Scientist: The binder covers a sheet of strands and the neighboring loops on a DUF2251 domain-containing protein from Bacteroidota. It is a nanobody, and residues are numbered sequentially along each chain, with no antibody scheme.

The target sequence is MNNEVKLIIYTEEALHVGQTTSIDSEADNGNCVVFQDNGETGYFYAIDKVNEELVVLDALHIYNVKDVVNTDEQCLVKILWTEDHSIAILSINNYYHALFDFANHRGCSRTGFPEASKVWNNQTNRQLTDAVLDELFF

The starting nanobody is QVQLVESGGGLVRTGGSLRLSCAASGSISRILLVKWYRQAPGLQREWIATIFSSELAEYASSVEGRFTGSRENEETVYLYLNNLEPEDTAVYYCEVLLGKNFPSYWGQGTQVTVSS

Predicted structure:
């Protein structure tokens, strides 16, 4: 059985790390993600739309601006979705930094910070690794 | 234009309590979440709490069990600081994420000073 999962780029935008930036993507099923650089940190949020009301499900730390090298250089942000819109992925310069799996209530980022909400999911370690990517997509 | 104001800081003795507020005036959109940070003199700004629109909250281990966030209404979120210690002395900042187009705003901070 072929286990390859097709990823579709929904959003592609420029990023200058440390300059306030919001980049969002909404799938047809009402699942939404937002990448936000607030000048101090980069965060990735999972959002669900229920009866025209937005509910933040989860938040993943991506970077501290003070720790990023070469902030003068423009980065390329992509938000990708699986075809069934169950998983959203954050890519920066073609490197996968984080994902949300809405079907399994799972969020992972390279830092694994902060710990997952006990209500949406009960993960104790949510660090994104290449093994996680292989499990989900390859 | 949205203006974000933190308030409720002050001077308190060890073991005391304060309530900080984070209010977004001029907003036409609901606050989706609030992140709280603090910065002690000579240190880096530290994340301490995230209060979600679902009323779930996450806390840094340094404050968990002592600090509690709550939503008052569409424009105001509180952070209750209990059992304060001198090491909690810092300027406390909030950052809000709004629902329409997801802009983010920072306040200018409120000073908390805990005396022994």

Colleague: All the structures and binding effects here are computed, and none is measured. The target's strands present hydrophobic side chains such as V34, Y45, L54 and V56. Nearby lie the polar N38, E40 and T41, and a loop carrying F113 and P114.

Scientist: What does L33->A + L56->M do to the starting nanobody?

Colleague: Predicted affinity is lower. In CDR1, the binder's L33 rests against target Y45, and alanine is too short to keep that contact. In CDR2, methionine adds target L57 and S117 to the V119 that leucine already touches, while binder L32 loses target V56. The gains on the loop may not repay the losses on the sheet. The starting sequence remains the working design.

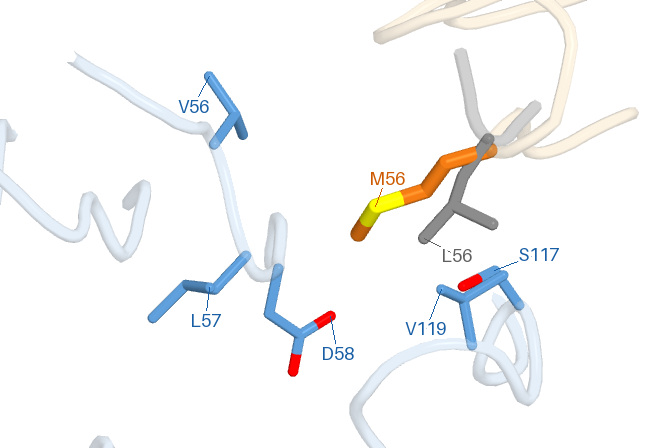
Binder L56->M near target V56, L57, D58, S117 and V119, with the old side chain gray, the new one orange and target residues blue. The close-ups each come from a single predicted structure, whose polar contacts are dashed; some don't hold up in repeat predictions, and the text doesn't count them.

Scientist: And F102->E, in CDR3?

Colleague: That design is far less likely to bind, by the model, and is dropped. The binder's F102 lies against target D24, C32, V34, I47 and L54, and its backbone hydrogen-bonds to S22. With glutamate, the complex has no reliable placement. The likely cause is that a charge replaces a ring in a mostly hydrophobic patch, beside the already negative D24.

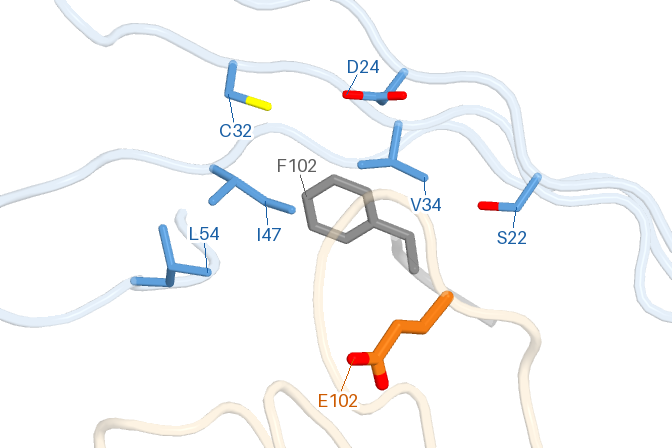
Binder F102->E with target S22, D24, C32, V34, I47 and L54.

Scientist: How about R30->E + L32->S + G99->D?

Colleague: It comes out far behind in the prediction, with an uncertain binding position, so the working design stands. In CDR1, R30 forms a salt bridge with target E53 and a hydrogen bond to the L54 backbone, while L32 covers target L54 and V56. G99, in CDR3, just grazes L54. Reversing the charge and surrounding a hydrophobic patch with polar groups could both contribute.

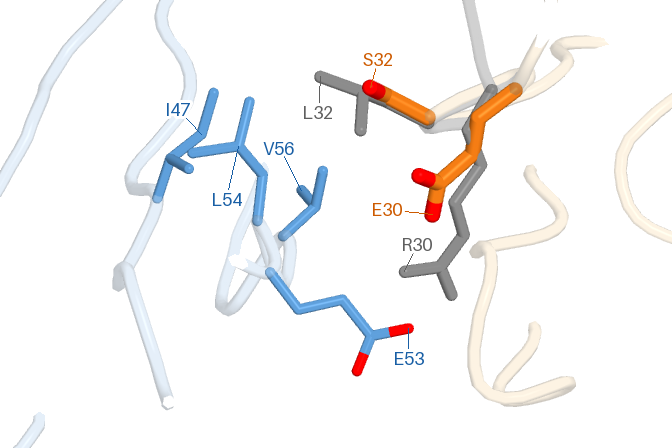
Binder L32->S + R30->E, laid onto the earlier design's pose, with target I47, E53, L54 and V56.

Scientist: What happens with F102->T + P103->S?

Colleague: The pair is computed to be strongly unfavorable and is discarded. No dependable complex emerges. Threonine probably cannot cover the patch beneath the binder's F102 ring. P103 hardly meets target S22, but replacing it could also loosen CDR3.

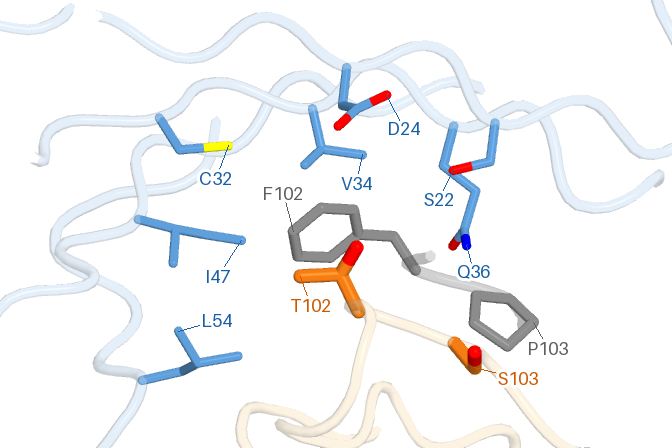
Binder F102->T + P103->S with target S22, D24, C32, V34, Q36, I47 and L54.

Scientist: What about F52->Y, in CDR2?

Colleague: Predicted affinity is higher, and this becomes the working design. Tyrosine keeps phenylalanine's contacts with target V56 and A59 and also reaches Y45. That extra reach plausibly helps, although binder Y37, in the framework, loses its hydrogen bond to target T41.

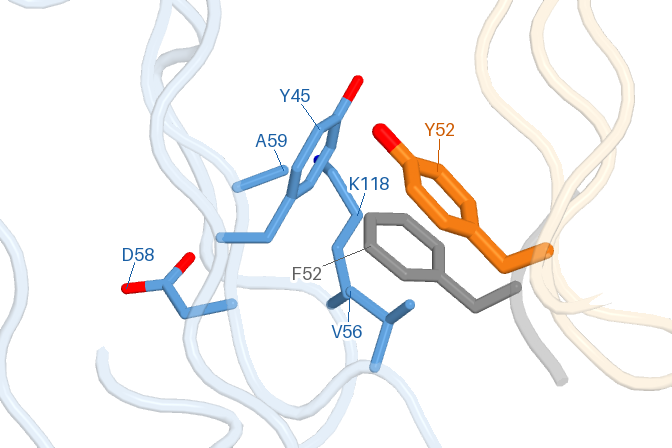
Binder F52->Y with target Y45, V56, D58, A59 and K118.

Scientist: How does S53->T + E58->Q + F102->Y compare?

Colleague: It is expected to reduce affinity sharply and is not kept. In CDR2, the binder's S53 has no lasting contact and E58 lies against target P114. Their replacements look mild, as does a hydroxyl on F102, yet the model cannot place this design reliably. The hydroxyl may fit poorly near target D24 and V34, but its effect is not isolated.

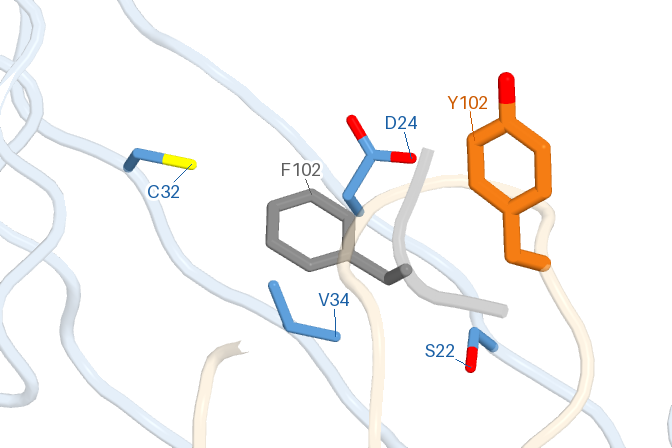
Binder F102->Y, laid onto the earlier design's pose, with target S22, D24, C32 and V34.

Scientist: And Y52->I?

Colleague: It comes out behind in the prediction, so tyrosine stays. Isoleucine keeps target V56 but gives up Y45 and A59, and binder L97 loses target Q36. Elsewhere, binder R30 and Y37 gain hydrogen bonds to the target's L54 backbone and T41, and binder K35 meets target Y43. In this setting, those gains apparently do not offset the losses.

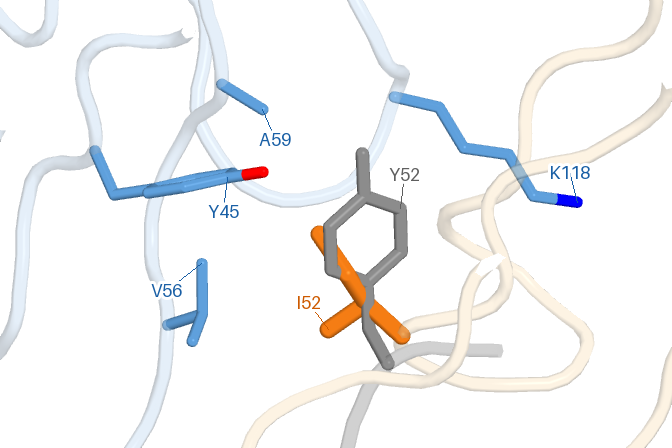
Binder Y52->I with target Y45, V56, A59 and K118.

Scientist: What comes of E55->D + E58->Y + S104->T?

Colleague: The combination is expected to enhance affinity, and all three substitutions enter the working design. The binder's Y58 keeps the contact with target P114 and adds a hydrogen bond to the E115 backbone. In CDR3, S104 only brushes target T20 and Q36, whereas threonine sits against T20 and N38 and hydrogen-bonds to Q36. Position 55, in CDR2, has no steady contact before or after. Y58 and T104 are the plausible contributors, but their shares are unknown.

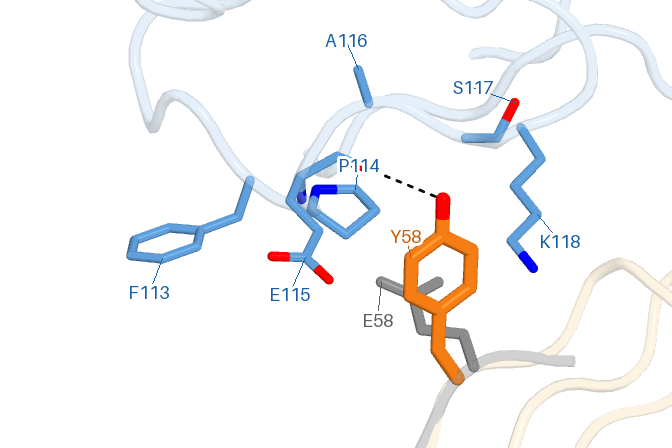
Binder E58->Y with target F113, P114, E115, A116, S117 and K118.

Scientist: What does the model make of Y52->F + Y58->I + F102->V?

Colleague: Predicted affinity is much lower, and the working design holds. With no trustworthy placement, only the old contacts guide us. Binder Y52 touches target Y45, V56 and A59, Y58 meets the P114 loop, and F102 covers the patch around V34. Phenylalanine at 52 is compatible with the starting complex, so the loss of the other two rings is more suspect. Valine is hydrophobic but may be too small.

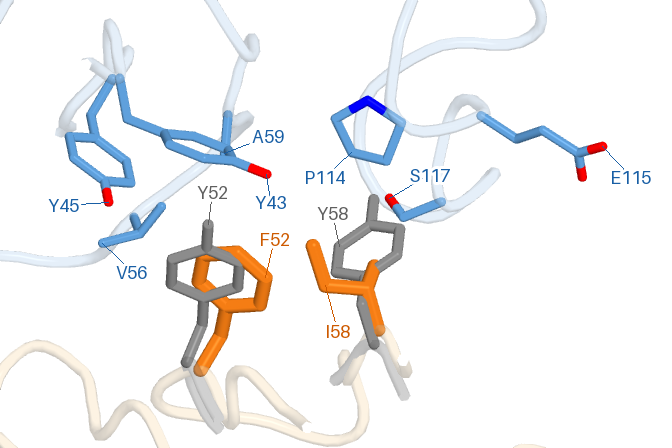
Binder Y52->F + Y58->I with target Y43, Y45, V56, A59, P114, E115 and S117.

Scientist: And K35->F + E95->Q?

Colleague: By the model, this design is much less likely to bind, and it is set aside. K35, in CDR1, hydrogen-bonds to target T41 and Y45, and E95, in CDR3, to Q36 and N38. After the substitutions, the binding position is unresolved. Phenylalanine cannot donate lysine's hydrogen bonds and glutamine removes a charge, so this polar network is probably disrupted.

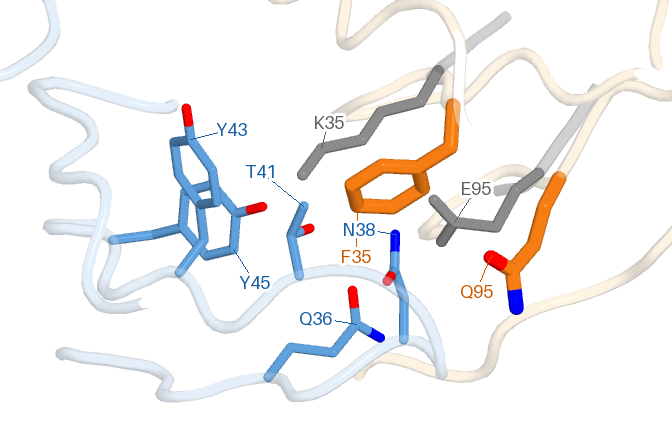
Binder K35->F + E95->Q with target Q36, N38, T41, Y43 and Y45.

Scientist: How does L32->T + Y58->E + L97->F fare?

Colleague: It falls far behind in the prediction and is not adopted. The binder's L32 spans target I47, L54, V55 and V56, and L97, in CDR3, fits against Q36 and Y45. The new contacts cannot be read reliably, but threonine may cover too little and phenylalanine may crowd its site. Position 58 returns to its starting glutamate, presumably giving up the bond to the target's E115 backbone.

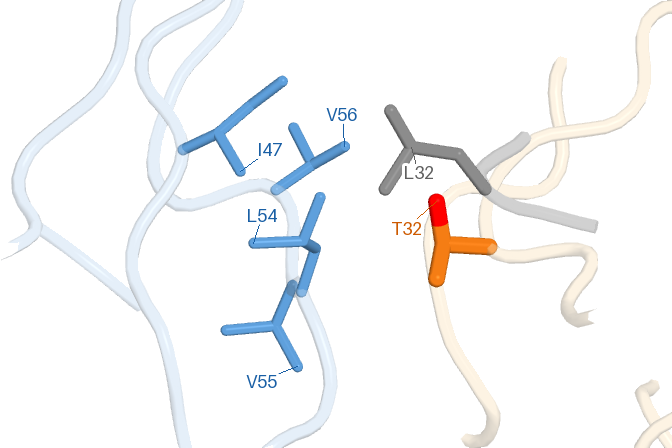
Binder L32->T, laid onto the earlier design's pose, with target I47, L54, V55 and V56.

Scientist: What about Y52->I + G99->A?

Colleague: Together they are computed to be favorable, and both join the working design. Isoleucine again keeps only target V56, and alanine, like glycine, just skims L54. Binder K35, Y37 and R45 gain contacts with target Y43, T41 and E40, while binder Y58 loses its bond to the E115 backbone. These shifts do not clearly explain the result. Alanine might stiffen CDR3, but Y58, T104 and D55 are also new since the earlier Y52->I design, so it cannot take sole credit.

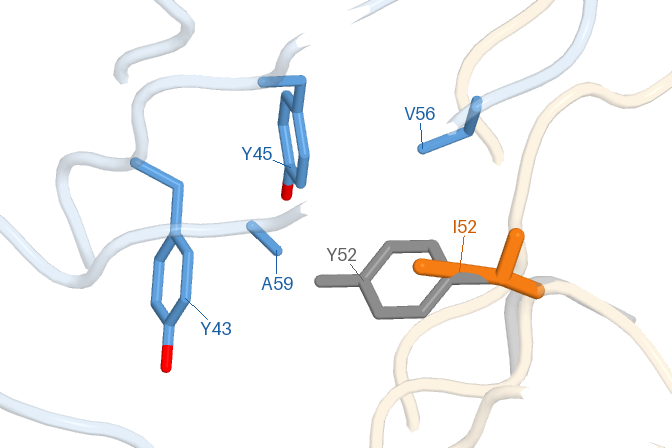
Binder Y52->I with target Y43, Y45, V56 and A59.

Scientist: And E95->Q by itself?

Colleague: Predicted affinity is lower, so glutamate stays. Glutamine keeps the hydrogen bond to target N38 but loses the one to Q36, and binder L97 loses Q36 too. A carboxylate accepts hydrogen bonds through both oxygens, which may suit these neighboring amides better.

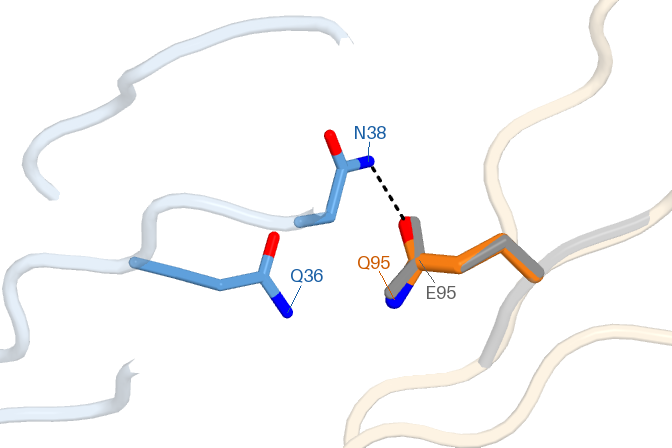
Binder E95->Q with target Q36 and N38.

Scientist: What is the effect of D55->S + Y58->I + L97->P?

Colleague: It is computed to be highly unfavorable, leaving the working design unchanged. The binder's D55 only grazes target S117 and V119, but Y58 now hydrogen-bonds to target D58 and touches A59 and P114. Isoleucine cannot make that bond. Proline could distort CDR3 and forfeit L97's contacts with target Q36 and Y45. These are inferences, since the model settles on no clear complex.

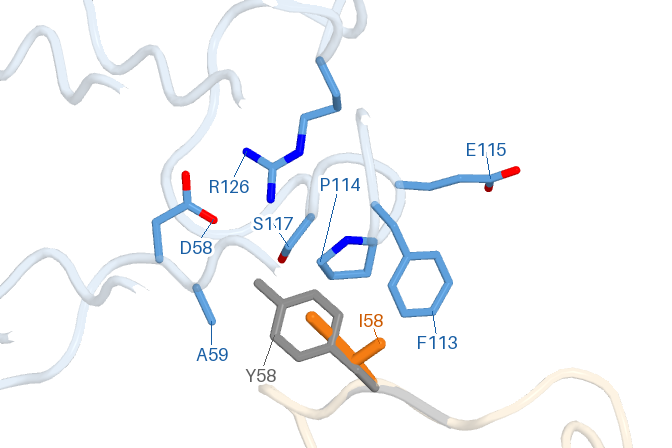
Binder Y58->I, laid onto the earlier design's pose, with target D58, A59, F113, P114, E115, S117 and R126.

Scientist: How about D55->L + A99->I + F102->R?

Colleague: The model finds this far less likely to bind and gives no secure placement, so it is dropped. Binder D55 and A99 have only marginal contacts, whereas F102 lies against target D24, V34 and L54. Arginine could in principle pair with D24, but it would probably bring charge onto the hydrophobic residues alongside.

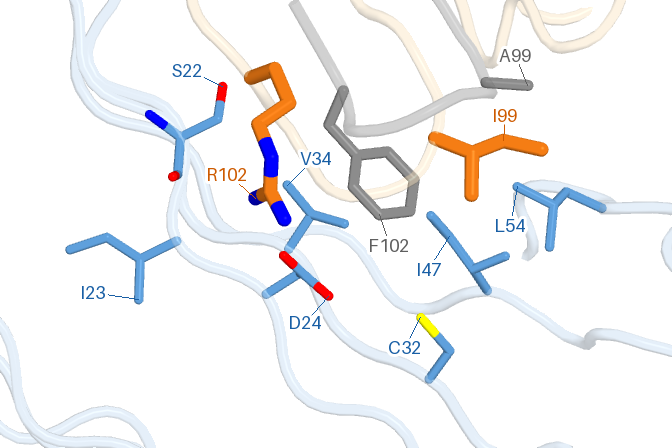
Binder F102->R + A99->I, laid onto the earlier design's pose, with target S22, I23, D24, C32, V34, I47 and L54.

Scientist: And S53->G + Y58->D + P103->G?

Colleague: Predicted affinity drops steeply, and none of these is kept. Aspartate retains target P114 and hydrogen-bonds to Y43 and H61, but loses the target's D58 and A59. The framework contacts rearrange: binder W47 leaves target F113 for T41 and H61, Y37 loses its bond to T41, and R45 leaves E40. Positions 53 and 103 make no steady contact either way, though glycines could slacken both loops. New hydrogen bonds need not mean a better fit.

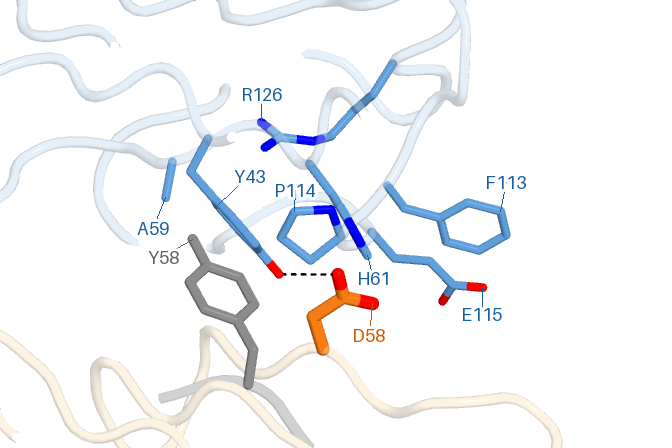
Binder Y58->D with target Y43, A59, H61, F113, P114, E115 and R126.

Scientist: What does A99->M do?

Colleague: Predicted affinity is about the same, and the working design keeps alanine. Methionine makes fuller contact with target L54, but binder R30 loses its hydrogen bond to that residue's backbone. The two effects may cancel.

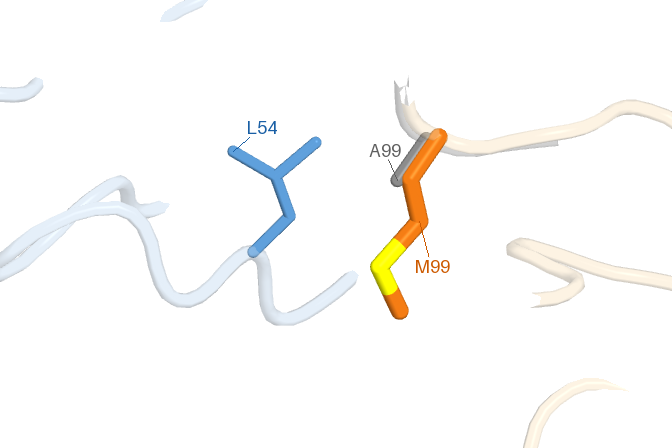
Binder A99->M with target L54.

Scientist: Which design is best overall?

Colleague: The one carrying F52->I + E55->D + E58->Y + G99->A + S104->T relative to the start. It comes out far ahead of the starting nanobody in the prediction, with a confidently modelled interface.

Its sequence is QVQLVESGGGLVRTGGSLRLSCAASGSISRILLVKWYRQAPGLQREWIATIISSDLAYYASSVEGRFTGSRENEETVYLYLNNLEPEDTAVYYCEVLLAKNFPTYWGQGTQVTVSS

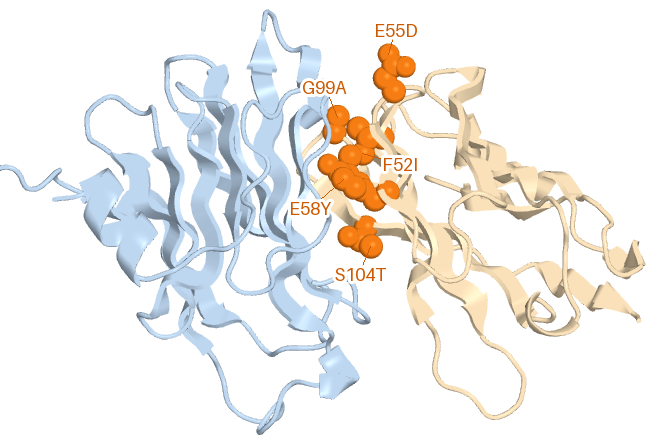
The whole final complex, with the target pale blue, the binder pale orange and side chains that differ from the start as orange spheres.

Scientist: So what does this target want from a binder?

Colleague: The predictions favor hydrophobic cover over the strands. That means phenylalanine at binder 102 against target V34 and L54, and leucines at 32, 33 and 97 against L54, V56 and Y45. Every design replacing F102 falls far behind, although only glutamate is tried alone.

On the polar part, they favor binder E95 and T104 at target Q36 and N38, and binder K35 at T41 and Y45. Binder R30 bonds to the L54 backbone, while framework Y37, W47 and W106 meet target T41, F113 and N38. Tyrosine at binder 58 suits the target's D58 and P114, though that evidence comes from combined substitutions. Position 52 takes tyrosine or isoleucine against V56, depending on the rest of the sequence, and 99 tolerates alanine or methionine.

The predictions argue against charged or small side chains over the hydrophobic patches, against neutralizing E95, and against gaining peripheral contacts at the expense of central ones.